The starting design was a helical minibinder of 88 residues, set against a DNA methyltransferase from Alphaproteobacteria, or possibly one domain of that enzyme. All structures and effects on binding described here were predicted by a model, and none was measured in an experiment.

Target sequence: MTWPFDPLSPLSYDVICADPPWRFRTWSETNQAKSASRHYDLMTTEDIMALPVGRLAQRDCILLLWTTGAMQPQAFDVMKAWGFTYKSQMIWRKTTPSGKVRMGTGYWARSMHEPVLIGCMGKPGKFSAFPSIFDGIAREHSRKPEEFFALVNKHTNGMRRADLFSRQTRLGFDSWGDESTKFDGAAA

Starting binder sequence: MSKKTIKKIKKKLLKIIRDYMKTPPSPDDMEFLAEMGYRLQGGDEKDLKKMKKKAKKRLKKAKDKKAKKVVKILIKELKELIKILKKR

This is the structural model for those sequences.
């Protein structure tokens, strides 16, 4: 087996943020002969679970795992497979630039937030408690809010941080992901 | 007795562990190495003796020559650390 996270080193991180490219299972995927999937960059839950993310962690480590309402059950499975115990969550309240809630789409519930699941390995103790909800402007599709990374830097000061499946390099984080520079030129 | 010497040996051991974790022969070797790396962070004599005991047990069960070589190096360096800690 080969280490998948170069240039990130094993046993090195106090904080791991991850934003997996969740593949939402559809009826077309249950009928493989008719699958017309265009999701070349998406991963099944099983593929995400198989990555040895826990091997990036120091003995005491916080996992911050992005998910959606629809994929949250799978995200609990992923967290467990990576070796982390679920503790709590943060909610990104999506806003417009003017600060009003940004109403998205959704069959059951229109998306106005995304959860970040909080898990741990060992006994992390050098962080301060995160707010359970934070506002952040919703920008390009799949682009995560600047406010999240600022919060993580503030509440985990002095800790070494990795950002997995990143789409933008971030101050205070070592990045890994196919698209890690995708939004580096985008307007704040 | 020197804290600098202990720190240097721990850094050497951790580097060996991390390098081997990038090309481990098996998933069981990955888990063993991660545990060794975690115990090294504590690093008192009791922890090091437990690490050495686990490494000796792993050596008896290891089937791969690369795995045996790495575990023998770990045991050797652990013995030296324990000896240094005893001579306070």
């Amino acid at each position: 087996m080969t280490w998948p996270f170069d240039p990130l080193s094993p046993l090195s991180y106090d904080v791991i943020c991850a934003d997996p490219p969740w593949r939402f299972r559809t009826w077309s995927e249950t009928n493989q002969a008719k699958s017309a999937s265009r999701h070349y960059d998406l991963m099944t839950t099983e593929d995400i679970m198989a990555l040895p993310v826990g091997r990036l962690a120091q003995r005491d480590c916080i996992l911050l795992l992005w998910t959606t309402g629809a994929m949250q059950p799978q995200a609990f499975d992923v967290m467990k497979a990576w070796g982390f115990t679920y503790k709590s969550q943060m909610i990104w309240r999506k806003t417009t630039p003017s600060g009003k809630v940004r109403m998205g789409t959704g069959y059951w519930a229109r998306s106005m937030h995304e959860p970040v699941l909080i898990g741990c390995m060992g006994k992390p103790g050098k962080f301060s408690a995160f707010p359970s909800i934070f506002d952040g402007i919703a920008r390009e599709h799949s682009r995560k809010p600047e406010e999240f990374f600022a919060l993580v830097n503030k509440h985990t000061n002095g800790m070494r941080r990795a950002d997995l499946f990143s789409r933008q390099t971030r101050l205070g984080f070592d990045s890994w992901g196919d698209e890690s520079t995708k939004f580096d030129g985008a307007a704040a | 007795m020197s804290k600098k010497t202990i720190k240097k040996i721990k850094k050497k051991l951790l580097k060996i562990i991390r390098d081997y974790m990038k090309t481990p022969p098996s998933p069981d070797d990955m888990e063993f190495l991660a545990e060794m790396g975690y115990r090294l962070q504590g690093g008192d004599e009791k922890d090091l003796k437990k690490m050495k005991k686990k490494a000796k047990k792993r050596l008896k069960k290891a089937k791969d020559k690369k795995a045996k070589k790495v575990v023998k190096i770990l045991i050797k360096e652990l013995k030296e650390l324990i000896k240094i800690l005893k001579k306070r």

The binder sat with its first two helices against a site made mostly of loops, comprising the target's N-terminal stretch and its segment from R55 to R59. On the first helix, binder R18 hydrogen-bonded to the backbone of target P10 and L11, and binder M21 rested against target P10, L11 and R55. Binder K22 lay against target W3 and P10, with a backbone-to-backbone hydrogen bond to W3 and a salt bridge to target D6. In the following loop, binder P24 touched target M1.

On the second helix, binder M30 leaned on target R55. Binder Y38 nestled against target L11, Q58 and R59 and hydrogen-bonded to the backbone of A57, while binder Q41 hydrogen-bonded to target Q58. Each step made one substitution in the binder and was compared with the parent sequence, meaning the best design up to that point.

The first step changed M to P at position 21, and the variant was far less likely to bind, by the model. Methionine had reached from the first helix to target P10, L11 and R55, whereas the proline variant could not be placed on the target with confidence. Proline is short and lacks the backbone NH that a helix uses for hydrogen bonding, so it probably both removed packing and disturbed the helix.

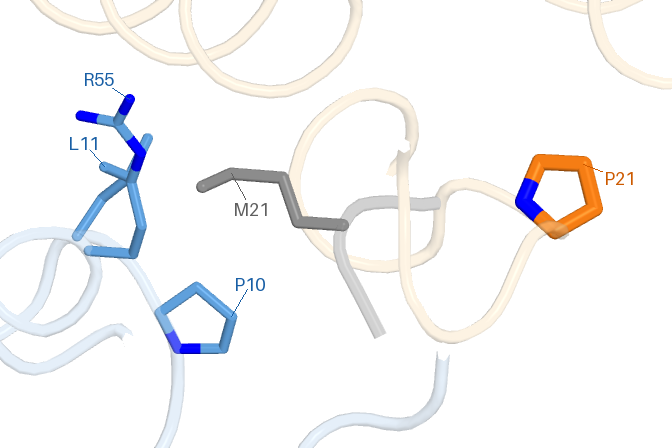
M to P at position 21, laid onto the parent's pose near target P10, L11 and R55, with the old side chain in gray, the new one in orange and target residues in blue. Dashes in these pictures mark polar contacts in a single prediction; the discussion ignores those that don't recur across predictions.

With K to I at position 22, the design came out far behind in the prediction. Isoleucine still lay against target W3 and P10 and kept the backbone hydrogen bond to W3, but it had no charge to pair with target D6. Binder Y38 also lost its hydrogen bond to the backbone of target A57. Nonpolar contact alone seemed a poor replacement for lysine, which offers both a long hydrocarbon stem and a positive tip.

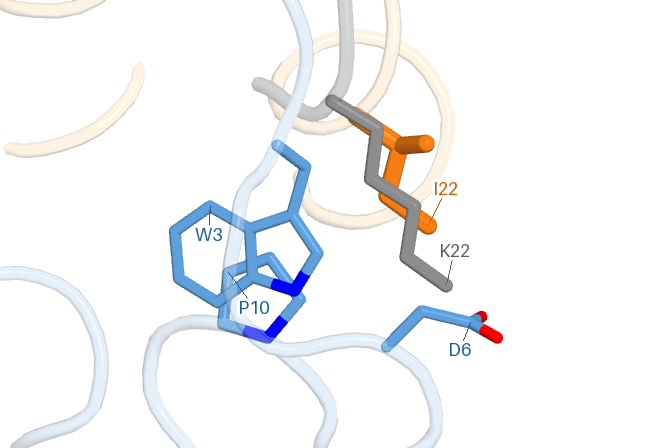
K to I at position 22, with target W3, D6 and P10.

Changing L to F at position 14 ranked far lower than the parent sequence. This leucine on the first helix had only grazed target L11, and with phenylalanine the model found no reliable arrangement for the complex. So light a contact does not explain the drop, though the larger, rigid ring may have crowded the interface or the binder's own helices.

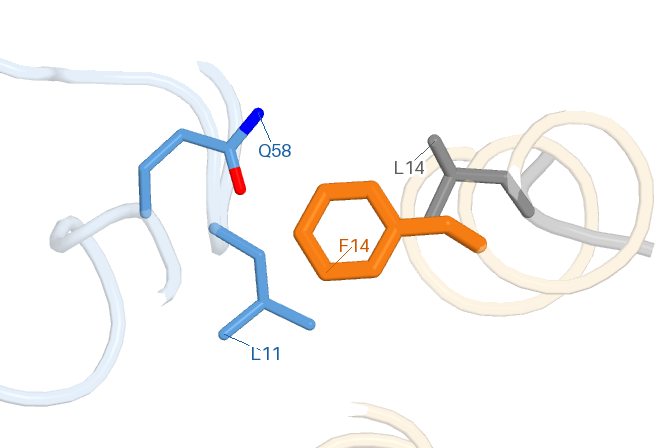
L to F at position 14, with target L11 and Q58.

The next step, K to R at position 22, left the ranking about where it was. Arginine reproduced the lysine's packing against target W3 and P10, its backbone hydrogen bond to W3 and its salt bridge to D6. New contacts from binder P27 to target M1 and from binder M30 to target W3 brought no clear gain. The result suggested that either long, positive side chain could serve here, and lysine stayed.

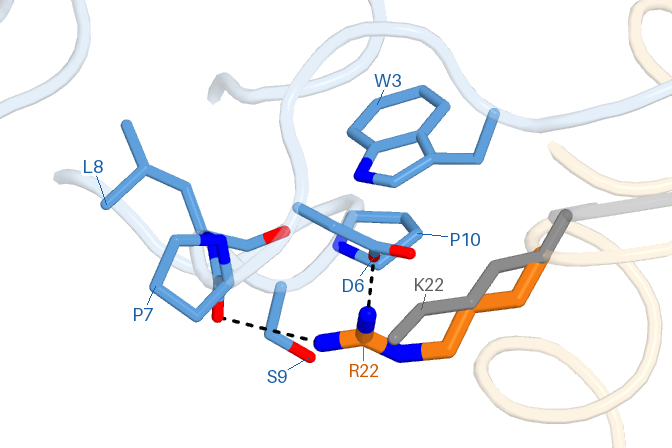
K to R at position 22, with target W3, D6, P7, L8, S9 and P10.

K to V at position 22 made the design far less likely to bind, by the model. No dependable placement emerged, so the new contacts could not be read. Valine is short and uncharged and could not have replaced the salt bridge to target D6. Like isoleucine, it also branches next to the backbone, which tends to be less comfortable in a helix.

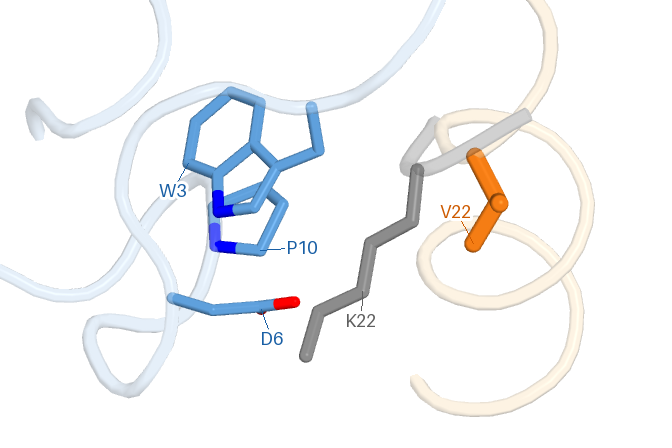
K to V at position 22, laid onto the parent's pose, with target W3, D6 and P10.

Substituting R to L at position 88 made little difference to the prediction. This was the binder's C-terminal residue, and neither side chain had any lasting contact with the target. Removing its charge presumably left the interface undisturbed, and the substitution was not kept.

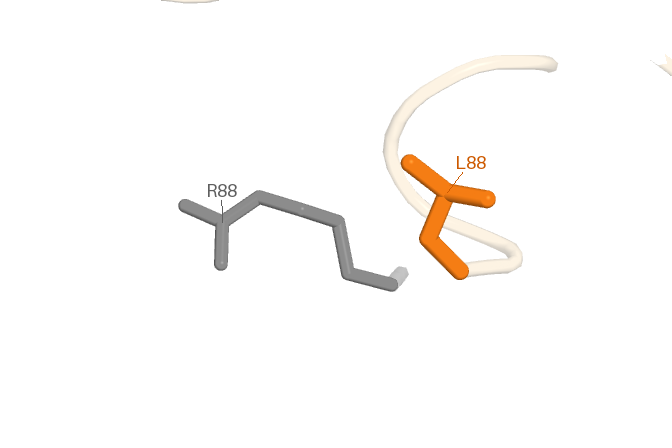
R to L at position 88, with no target residue near enough to be drawn.

The variant with E to W at position 31 ranked far lower. The glutamate, on the second helix, had only brushed target R55, and the tryptophan variant had no trustworthy position on the target. The bulky ring may not have fitted beside R55, or the negative charge may have been useful near that arginine, but the contacts did not settle the cause.

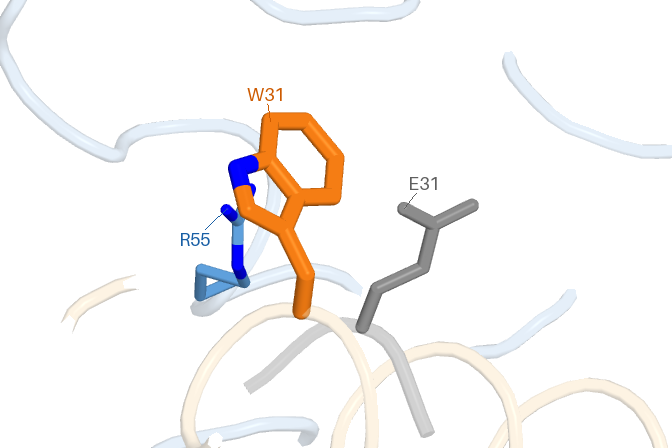
E to W at position 31, with target R55.

K to T at position 22 came out behind in the prediction. Threonine stayed against target W3 and P10 but lost both the salt bridge to D6 and the backbone hydrogen bond to W3. On the second helix, binder Y38 moved its hydrogen bond from the backbone of target A57 to that of G54, and binder Q41 gained one to the backbone of target R59. The missing charge was again a plausible cause, although the contacts did not make clear why threonine cost less than isoleucine or valine.

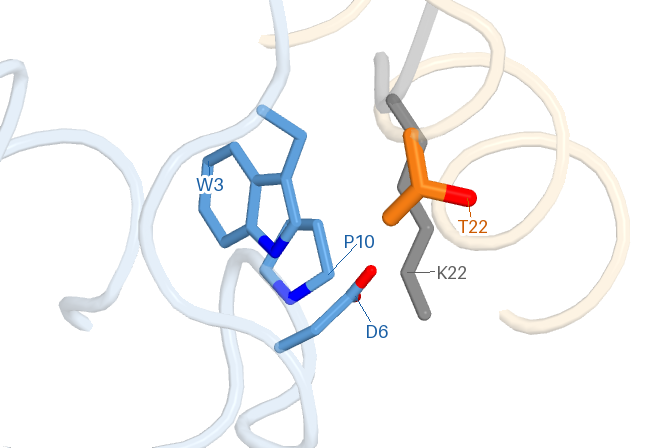
K to T at position 22, with target W3, D6 and P10.

After Q to T at position 41, the design was about as likely to bind as before, by the model. Glutamine had hydrogen-bonded to target Q58, which the shorter threonine hardly reached. That bond apparently contributed little, perhaps because water can satisfy polar groups at the edge of an interface just as well. The parent sequence was retained.

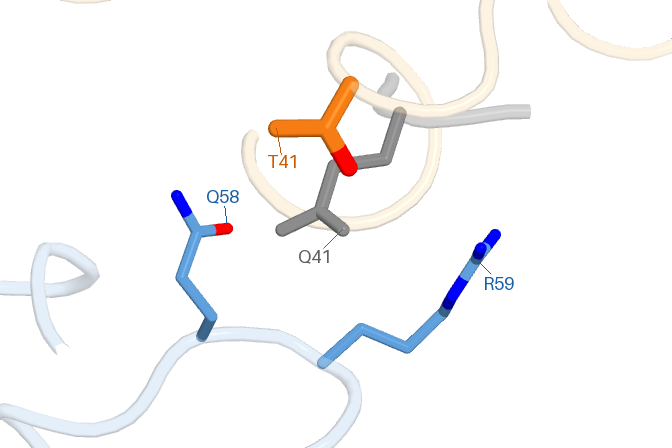
Q to T at position 41, with target Q58 and R59.

The step from M to V at position 30 ranked higher. Methionine had pressed against target R55 from the second helix, while the smaller valine made no consistent contact with the target. The gains appeared elsewhere, as the backbone of binder M21 accepted a hydrogen bond from target R55 and binder E35 formed a salt bridge with target R59. Binder R18 also came near target R160, a potentially unfavorable meeting of positive charges.

One reading is that the shorter side chain made room for R55 to engage the binder's backbone and let the second helix settle differently. The V30 design became the parent sequence. In it, the backbone of binder K22 also hydrogen-bonded to target R55, in place of its earlier bond to W3.

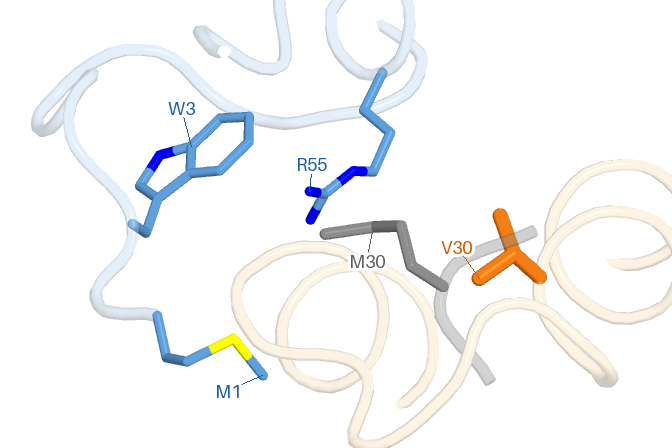
M to V at position 30, with target M1, W3 and R55.

On this new parent sequence, K to I at position 22 fell far behind in the prediction. Lysine had combined its bond to target R55 with packing on W3 and P10 and the salt bridge to D6, and with isoleucine the model could not position the binder confidently. The changes around R55 evidently had not made the lysine dispensable.

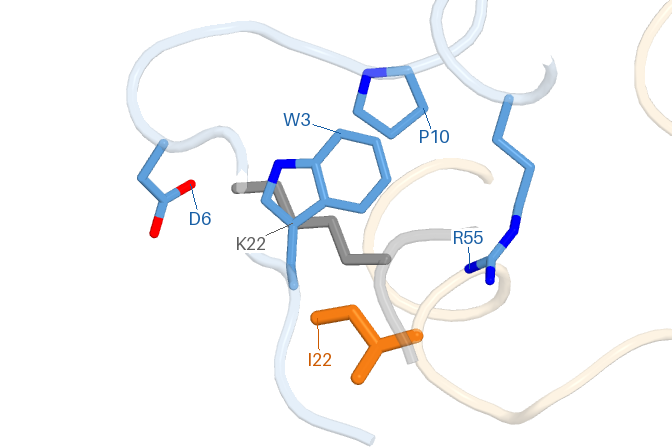
K to I at position 22, laid onto the parent's pose, with target W3, D6, P10 and R55.

S to D at position 26 left the design less likely to bind, by the model. The residue lay in the loop between the first two helices, and neither serine nor aspartate held a contact with the target, so the interface contacts did not account for the loss. An effect on the loop's shape or local charge was possible.

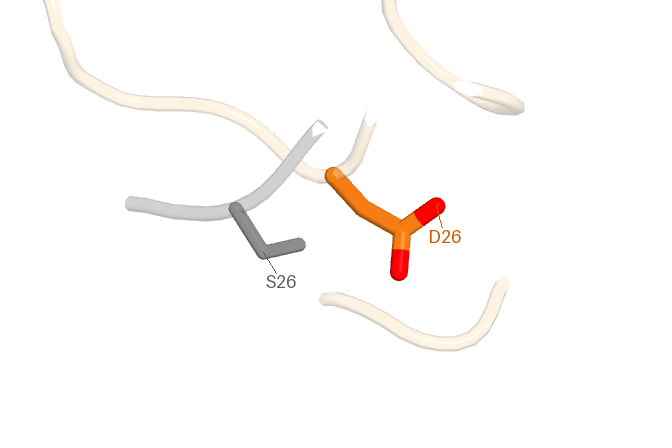
S to D at position 26, with no target residue near enough to be drawn.

With R to Q at position 18, the variant came out ahead in the prediction. In the parent, arginine had lain against target P10 and hydrogen-bonded to S12 and to the backbone of P10 and L11, but it had also sat close to target R160. Glutamine kept the P10 and S12 interactions and gave up the bond to L11, while its neutral amide ended the pairing of like charges. Relief of that repulsion probably outweighed the lost bond. Q18 joined V30 in the parent sequence.

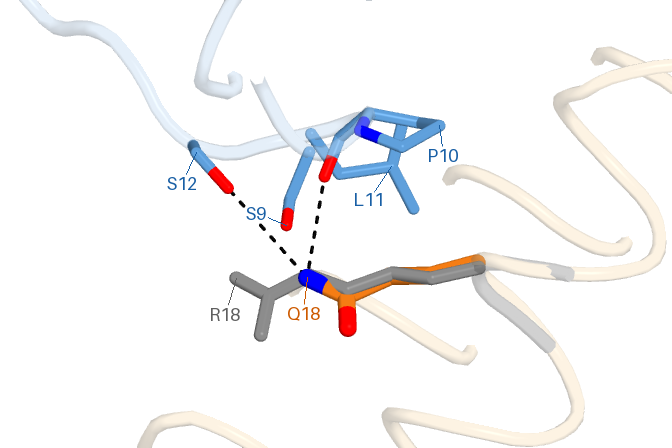
R to Q at position 18, with target S9, P10, L11 and S12.

K to R at position 68 ranked about level with the parent sequence. The position was on the fourth helix, where neither residue engaged the target. Exchanging one positive side chain for another there appeared harmless, and it was not carried forward.

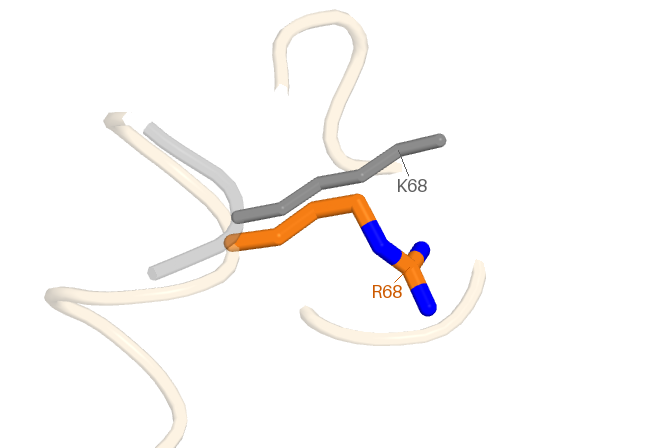
K to R at position 68, with no target residue near enough to be drawn.

Changing E to F at position 35 put the design behind in the prediction. Glutamate had formed a salt bridge with target R59, and phenylalanine found no stable contact in its place. The backbone hydrogen bond from binder K22 to target R55 and the contact of binder T23 with target T2 also disappeared. Binder R39 was no longer close to the like charge of target R59, but any relief was not enough. The acidic side chain seemed to help hold the binder in place on this basic patch.

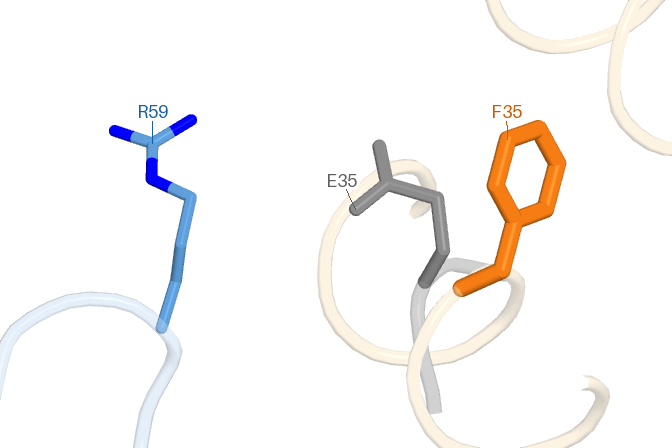
E to F at position 35, with target R59.

K to I at position 22, now alongside Q18 and V30, ranked far lower. Isoleucine kept the packing on target W3 and P10 but lost the salt bridge to D6, and its backbone bonded to W3 instead of R55. The binder shifted on the target, and binder M21 and P24 lost their hydrogen bond and packing, respectively, with target R55, while binder T23 left target T2. New contacts from binder A34 to target R55 and from binder Y38 to the backbone of target G54 did not compensate. This fitted the idea that the charge pair with D6 helped anchor the arrangement.

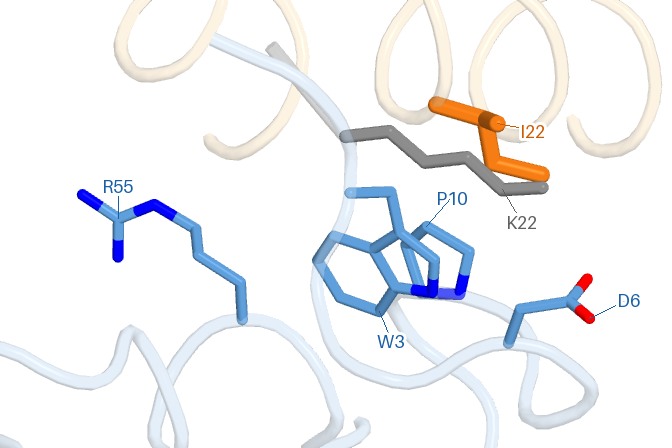
K to I at position 22, with target W3, D6, P10 and R55.

The best design overall carried two substitutions, M to V at position 30 and R to Q at position 18. It was far more likely to bind than the starting design, by the model, and its interface was predicted with confidence.

Final binder sequence: MSKKTIKKIKKKLLKIIQDYMKTPPSPDDVEFLAEMGYRLQGGDEKDLKKMKKKAKKRLKKAKDKKAKKVVKILIKELKELIKILKKR

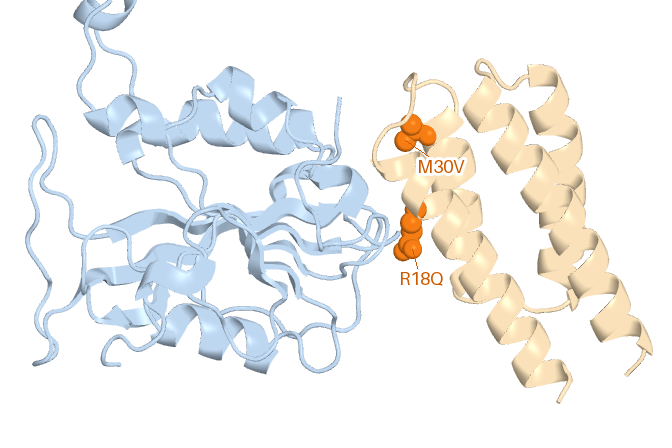
The whole final complex, with the target in pale blue, the binder in pale orange and the side chains that differ from the start as orange spheres.

Taken together, the predictions favored a long, positive side chain at binder position 22, able to lie along target W3 and P10 and reach D6. Arginine matched lysine there, while isoleucine, valine and threonine all ranked lower. They also favored neutral, hydrogen-bonding glutamine over arginine at binder position 18, beside target P10 and S12 and near R160. Around the target's R55 and R59, they preferred the smaller valine at binder position 30 and glutamate at position 35, with R55 free to bond to the binder's backbone.

Binder M21 and Y38 supplied much of the modelled packing around target L11, although M21 was compared only with proline and Y38 was never varied. Binder positions 41, 68 and 88 tolerated the substitutions tried. The predictions argued against proline at binder position 21, large aromatic side chains at 14, 31 and 35, aspartate at 26, and above all against giving up the positive charge that faced target D6.